# Shaping a minibinder for a heme iron utilization protein

A histidine, able both to stack and to hydrogen-bond, sits among other histidines and methionines on a mostly helical surface. This is the site on our target, a heme iron utilization protein from Opitutae.

Target sequence: MSTPESPLSSQDIARIIGHMNEDHADSVLAYAQHFGRLPEASAAQIVKLDADSLTMNAQIGNDSKTIKVPFGHSLESAHDAHMTMVQMSKAAKRALADKA

Starting minibinder, 93 residues: SEETIRALSEYLSVATEAYSLLASVKVNEKVEPVHDKLKGVYRKMANMLFDEFSEAILEGDEEAIERLEKELDALAKELNELEKELRELVRAQ

That histidine is target H82, and it meets L12 and T16 on binder helix 1. Binder helix 2 lies across target D23, H24 and K90. Below, residues belong to the binder unless marked as the target's, and each round mutates the running best and is compared with it. All structures and outcomes come from computation, with nothing measured by experiment.

## Round 1: L8M/E55D

Does L8M/E55D affect how the binder binds the target?

Result: It seems to: predicted binding improves, and both mutations are kept. On helix 1, L8 has no steady contact, whereas M8 rests against target M83. On helix 2, E55 only grazes target K90, whereas the shorter D55 lies against it and forms a salt bridge. Either change could supply the gain.

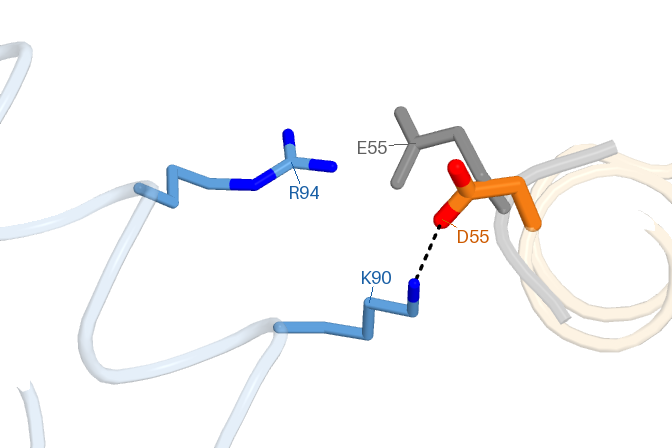
E55D beside target K90 and R94, with the old side chain gray, the new one orange and target residues blue. Only one of the repeated predictions is pictured each time, with dashes for its possible hydrogen bonds; some don't hold up in repeat predictions, and the text doesn't count them.

## Round 2: F50T/S54R

What would you expect F50T/S54R to do to binding strength, if anything?

Result: Probably weaken it greatly, by prediction. On helix 2, F50 nestles among target M20, H24, M85, V86 and S89, while S54 brushes target V86 and K90. The variant cannot be placed reliably. A small threonine may leave that largely hydrophobic pocket empty, or arginine may crowd its edge.

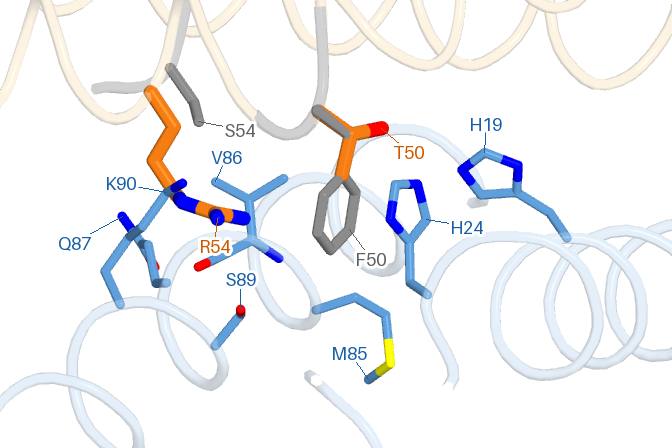
F50T/S54R laid onto the earlier pose, near target H24, M85, V86 and K90.

## Round 3: E10Y

Up, down or flat: how does E10Y affect binding?

Result: Up, by a large predicted margin, and E10Y joins the running best. On helix 1, E10 touches only target H79. Y10 keeps that contact, adds a backbone hydrogen bond with it, and reaches target loop residues P4 and E5. The broad ring plausibly ties the target's loop and helix into one binding surface.

Nearby, R6 gains contact with target M83, M8 with target V86 and S13 with target P4, although S9, T16 and R43 each lose some packing.

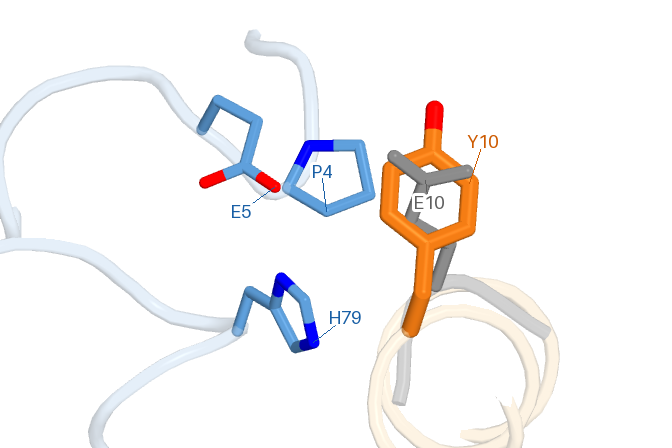
E10Y with target P4, E5 and H79.

## Round 4: M48I/S54G

Does M48I/S54G change binding?

Result: It seems to: predicted binding weakens sharply. Both positions are on helix 2, and neither M48 nor I48 steadily touches the target. S54 hydrogen-bonds to target K90 in the running best, and glycine loses that bond. Glycine may also loosen the helix, but M48I could share the blame.

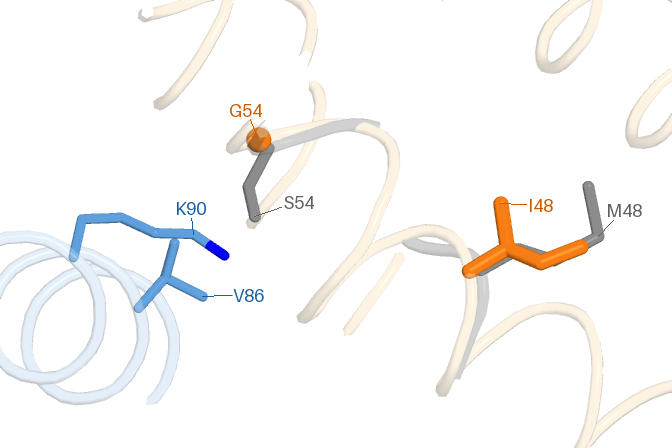
S54G and M48I, with target V86 and K90.

## Round 5: N80E

What, if anything, should N80E do to binding strength?

Result: Probably nothing: the prediction is about the same, and the mutation is not kept. Position 80 is on helix 3, where neither asparagine nor glutamate has a steady target partner.

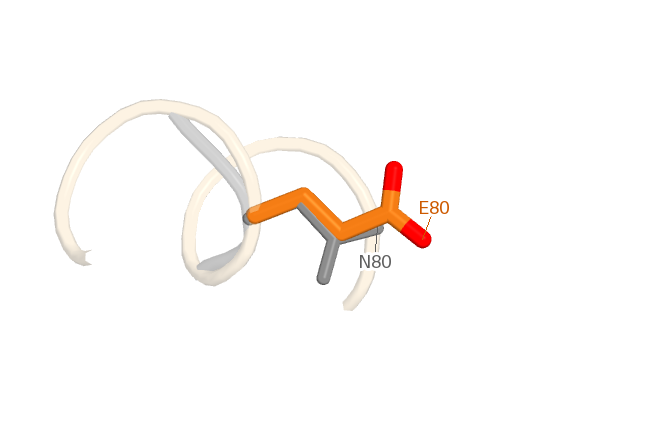
N80E, with no target residue close enough to draw.

## Round 6: I5K

Does binding go up, go down or stay flat with I5K?

Result: Down, steeply, in the prediction. On helix 1, both I5 and K5 lie against target M83, but a charged lysine is probably a poorer partner for methionine. Neighbouring R6 also loses target M83 and its backbone hydrogen bond with target H79, while M8 shifts from target V86 to target M83.

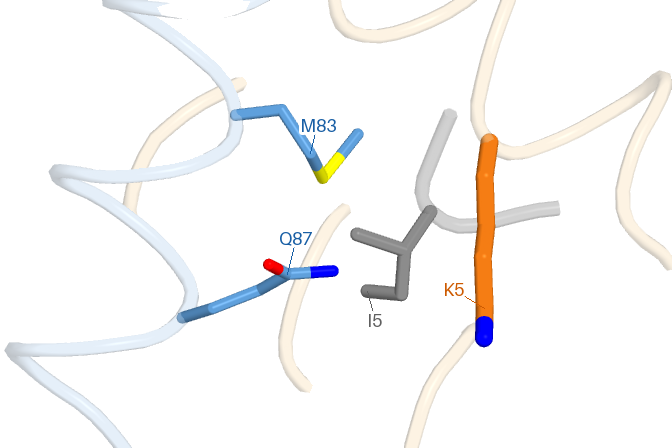
I5K beside target M83 and Q87.

## Round 7: S9N

Does S9N make a difference to binding?

Result: Apparently so: modelled binding is far weaker. S9 on helix 1 touches target M83. Asparagine adds contact with target H79 and a hydrogen bond to the backbone of target M83. However, R6, M8 and Y10 lose packing on target M83, V86 and E5, respectively, suggesting that the larger side chain displaces its neighbours.

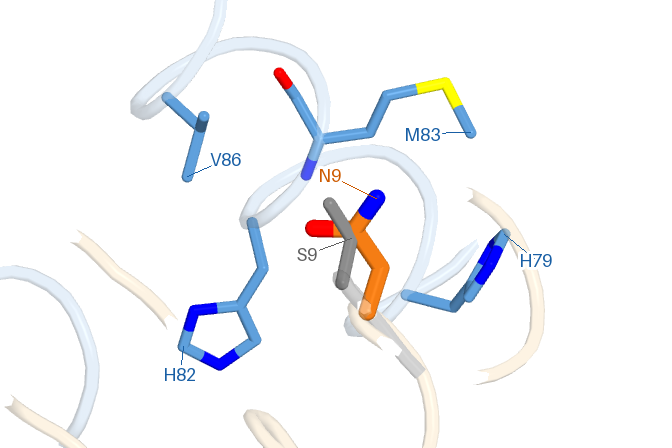
S9N among target H79, H82, M83 and V86.

## Round 8: I5K/E81P

How would you expect binding to respond to I5K/E81P?

Result: It is predicted to weaken greatly. K5 still touches target M83, but R6 loses its hold on target H79 and M83. Position 81 has no steady target contact before or after. Proline may disturb helix 3, though I5K alone already brings a large loss.

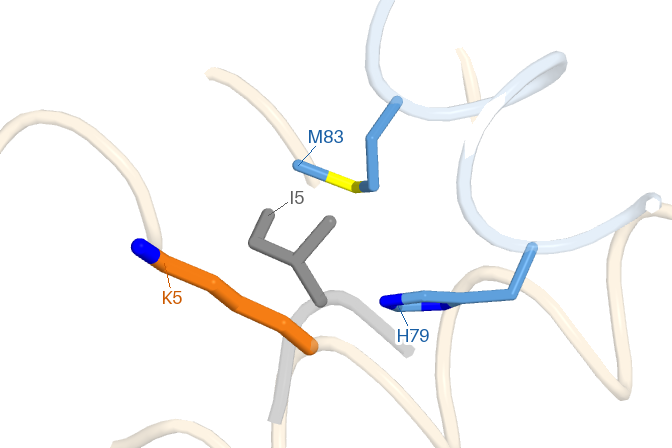
I5K near target H79 and M83, with the old binder laid onto the new pose.

## Round 9: A46V

Up, down or flat: where does A46V take binding?

Result: Down, with a large computed loss. A46 on helix 2 just skims target H19, and valine presses against it. Meanwhile Y10 loses packing on target E5 and H79, and R6 loses its hydrogen bond. The branched side chain may nudge the binder out of position.

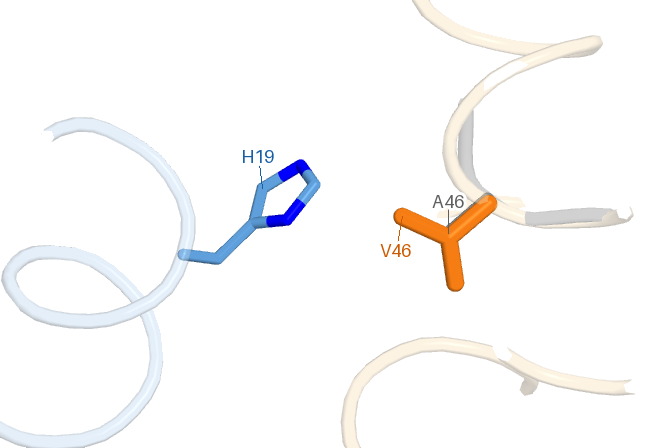
A46V beside target H19.

## Round 10: S9G

Is binding affected by S9G?

Result: It seems so: predicted binding weakens. Serine's packing against target M83 gives way to glancing contact with target H79 and M83, and R6 and M8 lose contacts too. Glycine probably offers too little surface and too much flexibility for this helix.

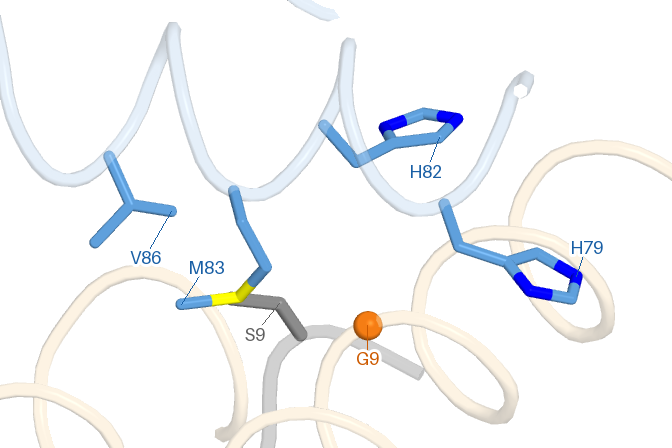
S9G among target H79, H82, M83 and V86.

## Round 11: T16R

What do you expect T16R to do to binding?

Result: Probably weaken it considerably, according to the model. T16 on helix 1 sits against target H19 and H82. Arginine keeps the former, leaves the latter and forms salt bridges with target E22 and D23. Y10 also loses target E5 and its hydrogen bond with target H79, so the new charge pairs apparently cannot repay a poorer fit.

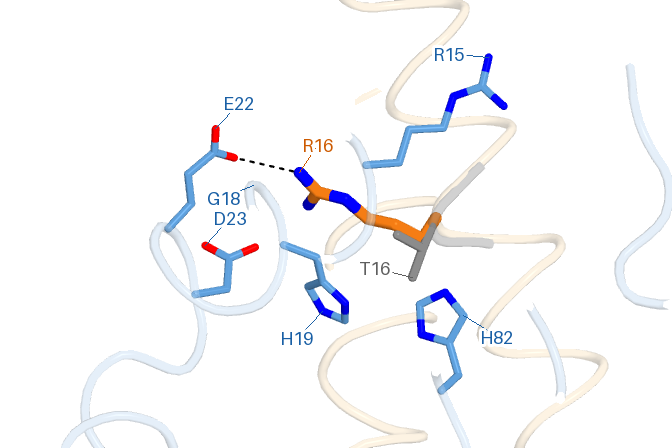
T16R with target H19, E22, D23 and H82.

## Round 12: D51W

Is binding up, down or flat with D51W?

Result: Down, and the predicted drop is large. D51 on helix 2 makes a backbone hydrogen bond with target K90 but lies near the like-charged target D26. Tryptophan removes that charge, yet no dependable bound arrangement emerges. Its ring may simply be too bulky.

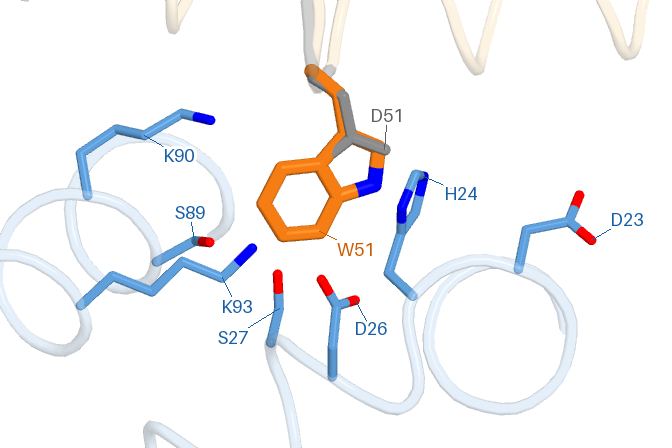
D51W laid onto the earlier pose, near target D26, S27, K90 and K93.

## Round 13: R43T

Does R43T alter binding?

Result: It appears to: computed binding falls sharply. R43 on helix 2 forms a salt bridge with target D23, whereas the short, neutral threonine has no steady partner. Losing that pair likely outweighs a new hydrogen bond from T16 to target H82.

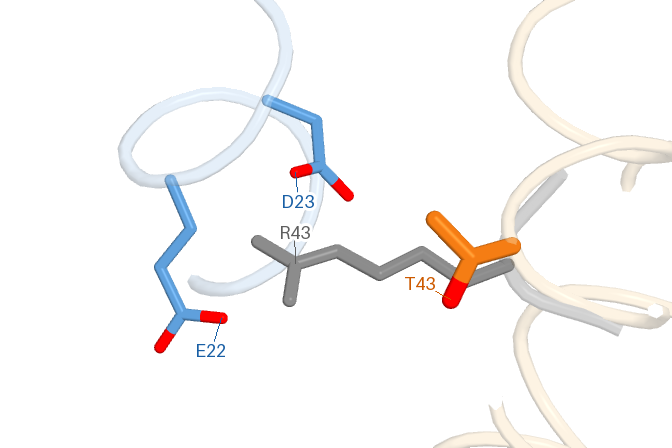
R43T beside target E22 and D23.

## Round 14: E17P

What effect on binding, if any, would you expect from E17P?

Result: A severe weakening is predicted. E17 lies along target R15 and forms a salt bridge with it, while the variant finds no convincing placement. Proline removes the charge and may also kink helix 1.

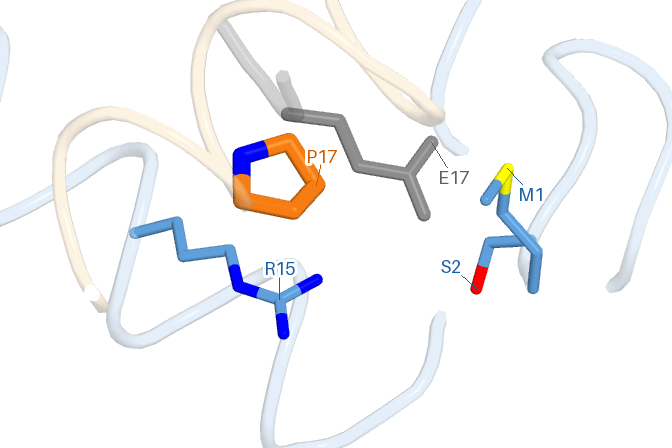
E17P with target M1, S2 and R15.

## Round 15: S13L/F50S

Up, down or flat: how does S13L/F50S move binding?

Result: Far down, in the model. S13 on helix 1 touches target P4 and H82, and F50 fills its pocket, but the variant's position is too uncertain to assign contacts. As in round 2, losing the phenyl ring is a likely cause, although neither round isolates it.

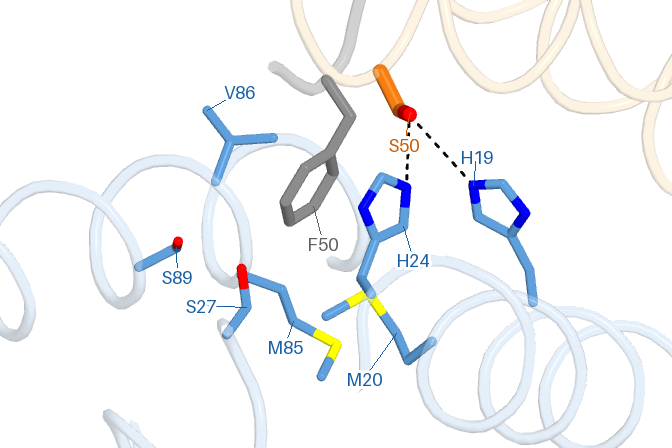
F50S among target M20, H24, S27, M85, V86 and S89.

## Round 16: L12Y

Does L12Y have any effect on binding?

Result: It seems to: predicted binding is much weaker. L12 rests on target H82, and tyrosine keeps that contact while touching and hydrogen-bonding to target H19. Along helix 1, R6 trades target H79 and M83 for a salt bridge with target E5. The larger ring may force a less favorable seating.

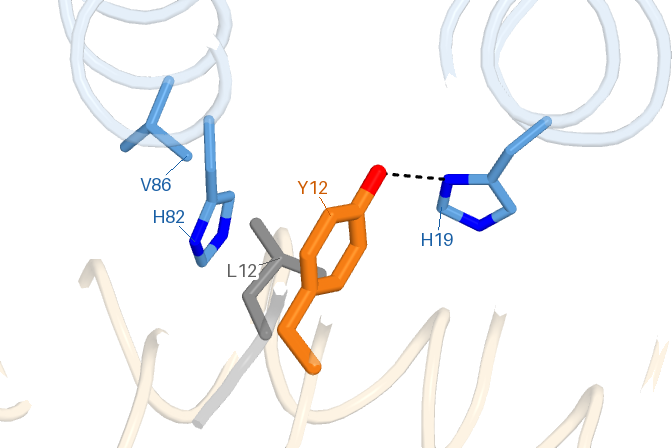
L12Y with target H19, H82 and V86.

## Round 17: E2D

What would E2D do to binding strength, if anything?

Result: Probably nothing: computed binding is about level, and the running best stands. At the start of helix 1, E2 leans on target M83, while the shorter aspartate only brushes target M83 and Q87. This edge contact seems to matter little.

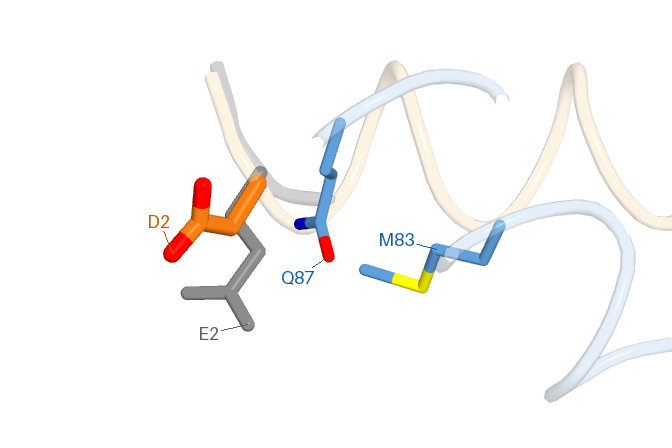
E2D beside target M83 and Q87.

## Round 18: I5K/A23K

Does I5K/A23K send binding up, send it down or leave it flat?

Result: Down, by a wide predicted margin. On helix 1, A23 has no steady partner, and K23 gains a salt bridge with target E22. K5 stays on target M83, but R6 suffers the same losses as in round 6. The added bridge does not appear to rescue I5K.

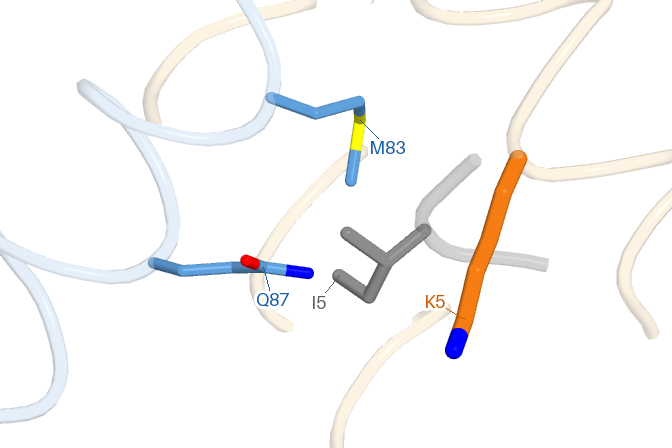
I5K with target M83 and Q87.

## Round 19: I5K/M48I

Does I5K/M48I influence binding?

Result: It seems to: modelled binding weakens greatly. Position 48 still has no steady target contact. K5 touches target M83, while R6 again loses that residue and its hydrogen bond with target H79. The outcome resembles I5K alone and says little about M48I.

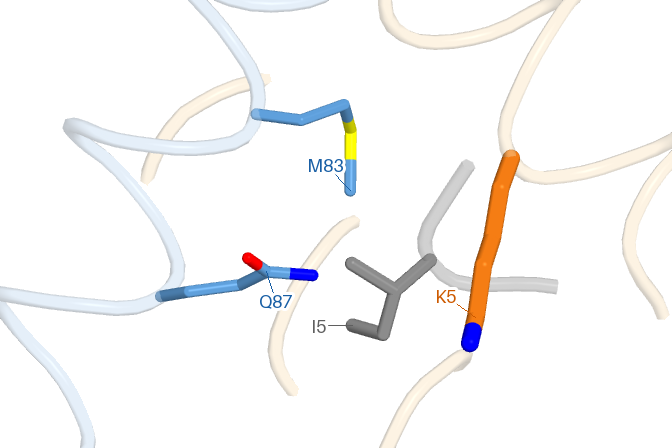
I5K near target M83 and Q87.

## The final design

The best design overall is L8M/E10Y/E55D, from rounds 1 and 3. It is predicted to bind far better than the start, with a confidently modelled interface.

Final sequence: SEETIRAMSYYLSVATEAYSLLASVKVNEKVEPVHDKLKGVYRKMANMLFDEFSDAILEGDEEAIERLEKELDALAKELNELEKELRELVRAQ

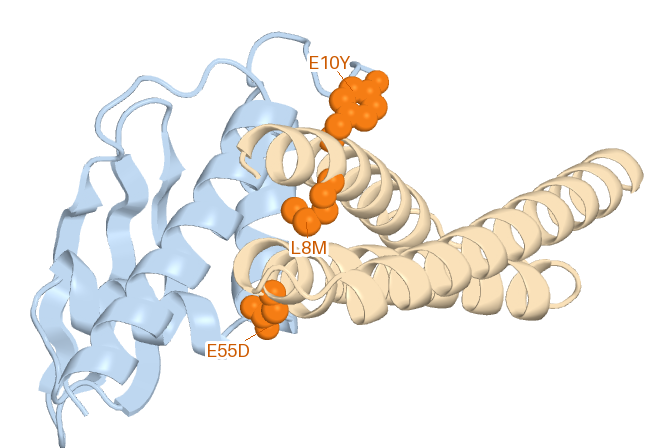
The final complex, with the target pale blue, the binder pale orange and the side chains of L8M/E10Y/E55D as orange spheres.

## What this target wants

On helix 1, the predictions favor tyrosine at position 10, spanning target P4, E5 and H79. They favor hydrophobic I5 and small S9 against target M83, modestly sized L12 and T16 against target H82, and acidic E17 opposite target R15.

On helix 2, they favor basic R43 opposite target D23 and small A46 beside target H19. Aromatic F50 appears to anchor the pocket around target M20 and M85, while polar D51, S54 and D55 engage target K90. Support for F50, S54, D55 and helix 1's M8 comes only from paired mutations.

The predictions argue against lysine at 5, glycine at 9, proline at 17, and extra bulk at 9, 12, 16, 46 or 51. A new hydrogen bond or salt bridge seems a poor trade when it unseats helix 1 from target H79 and M83.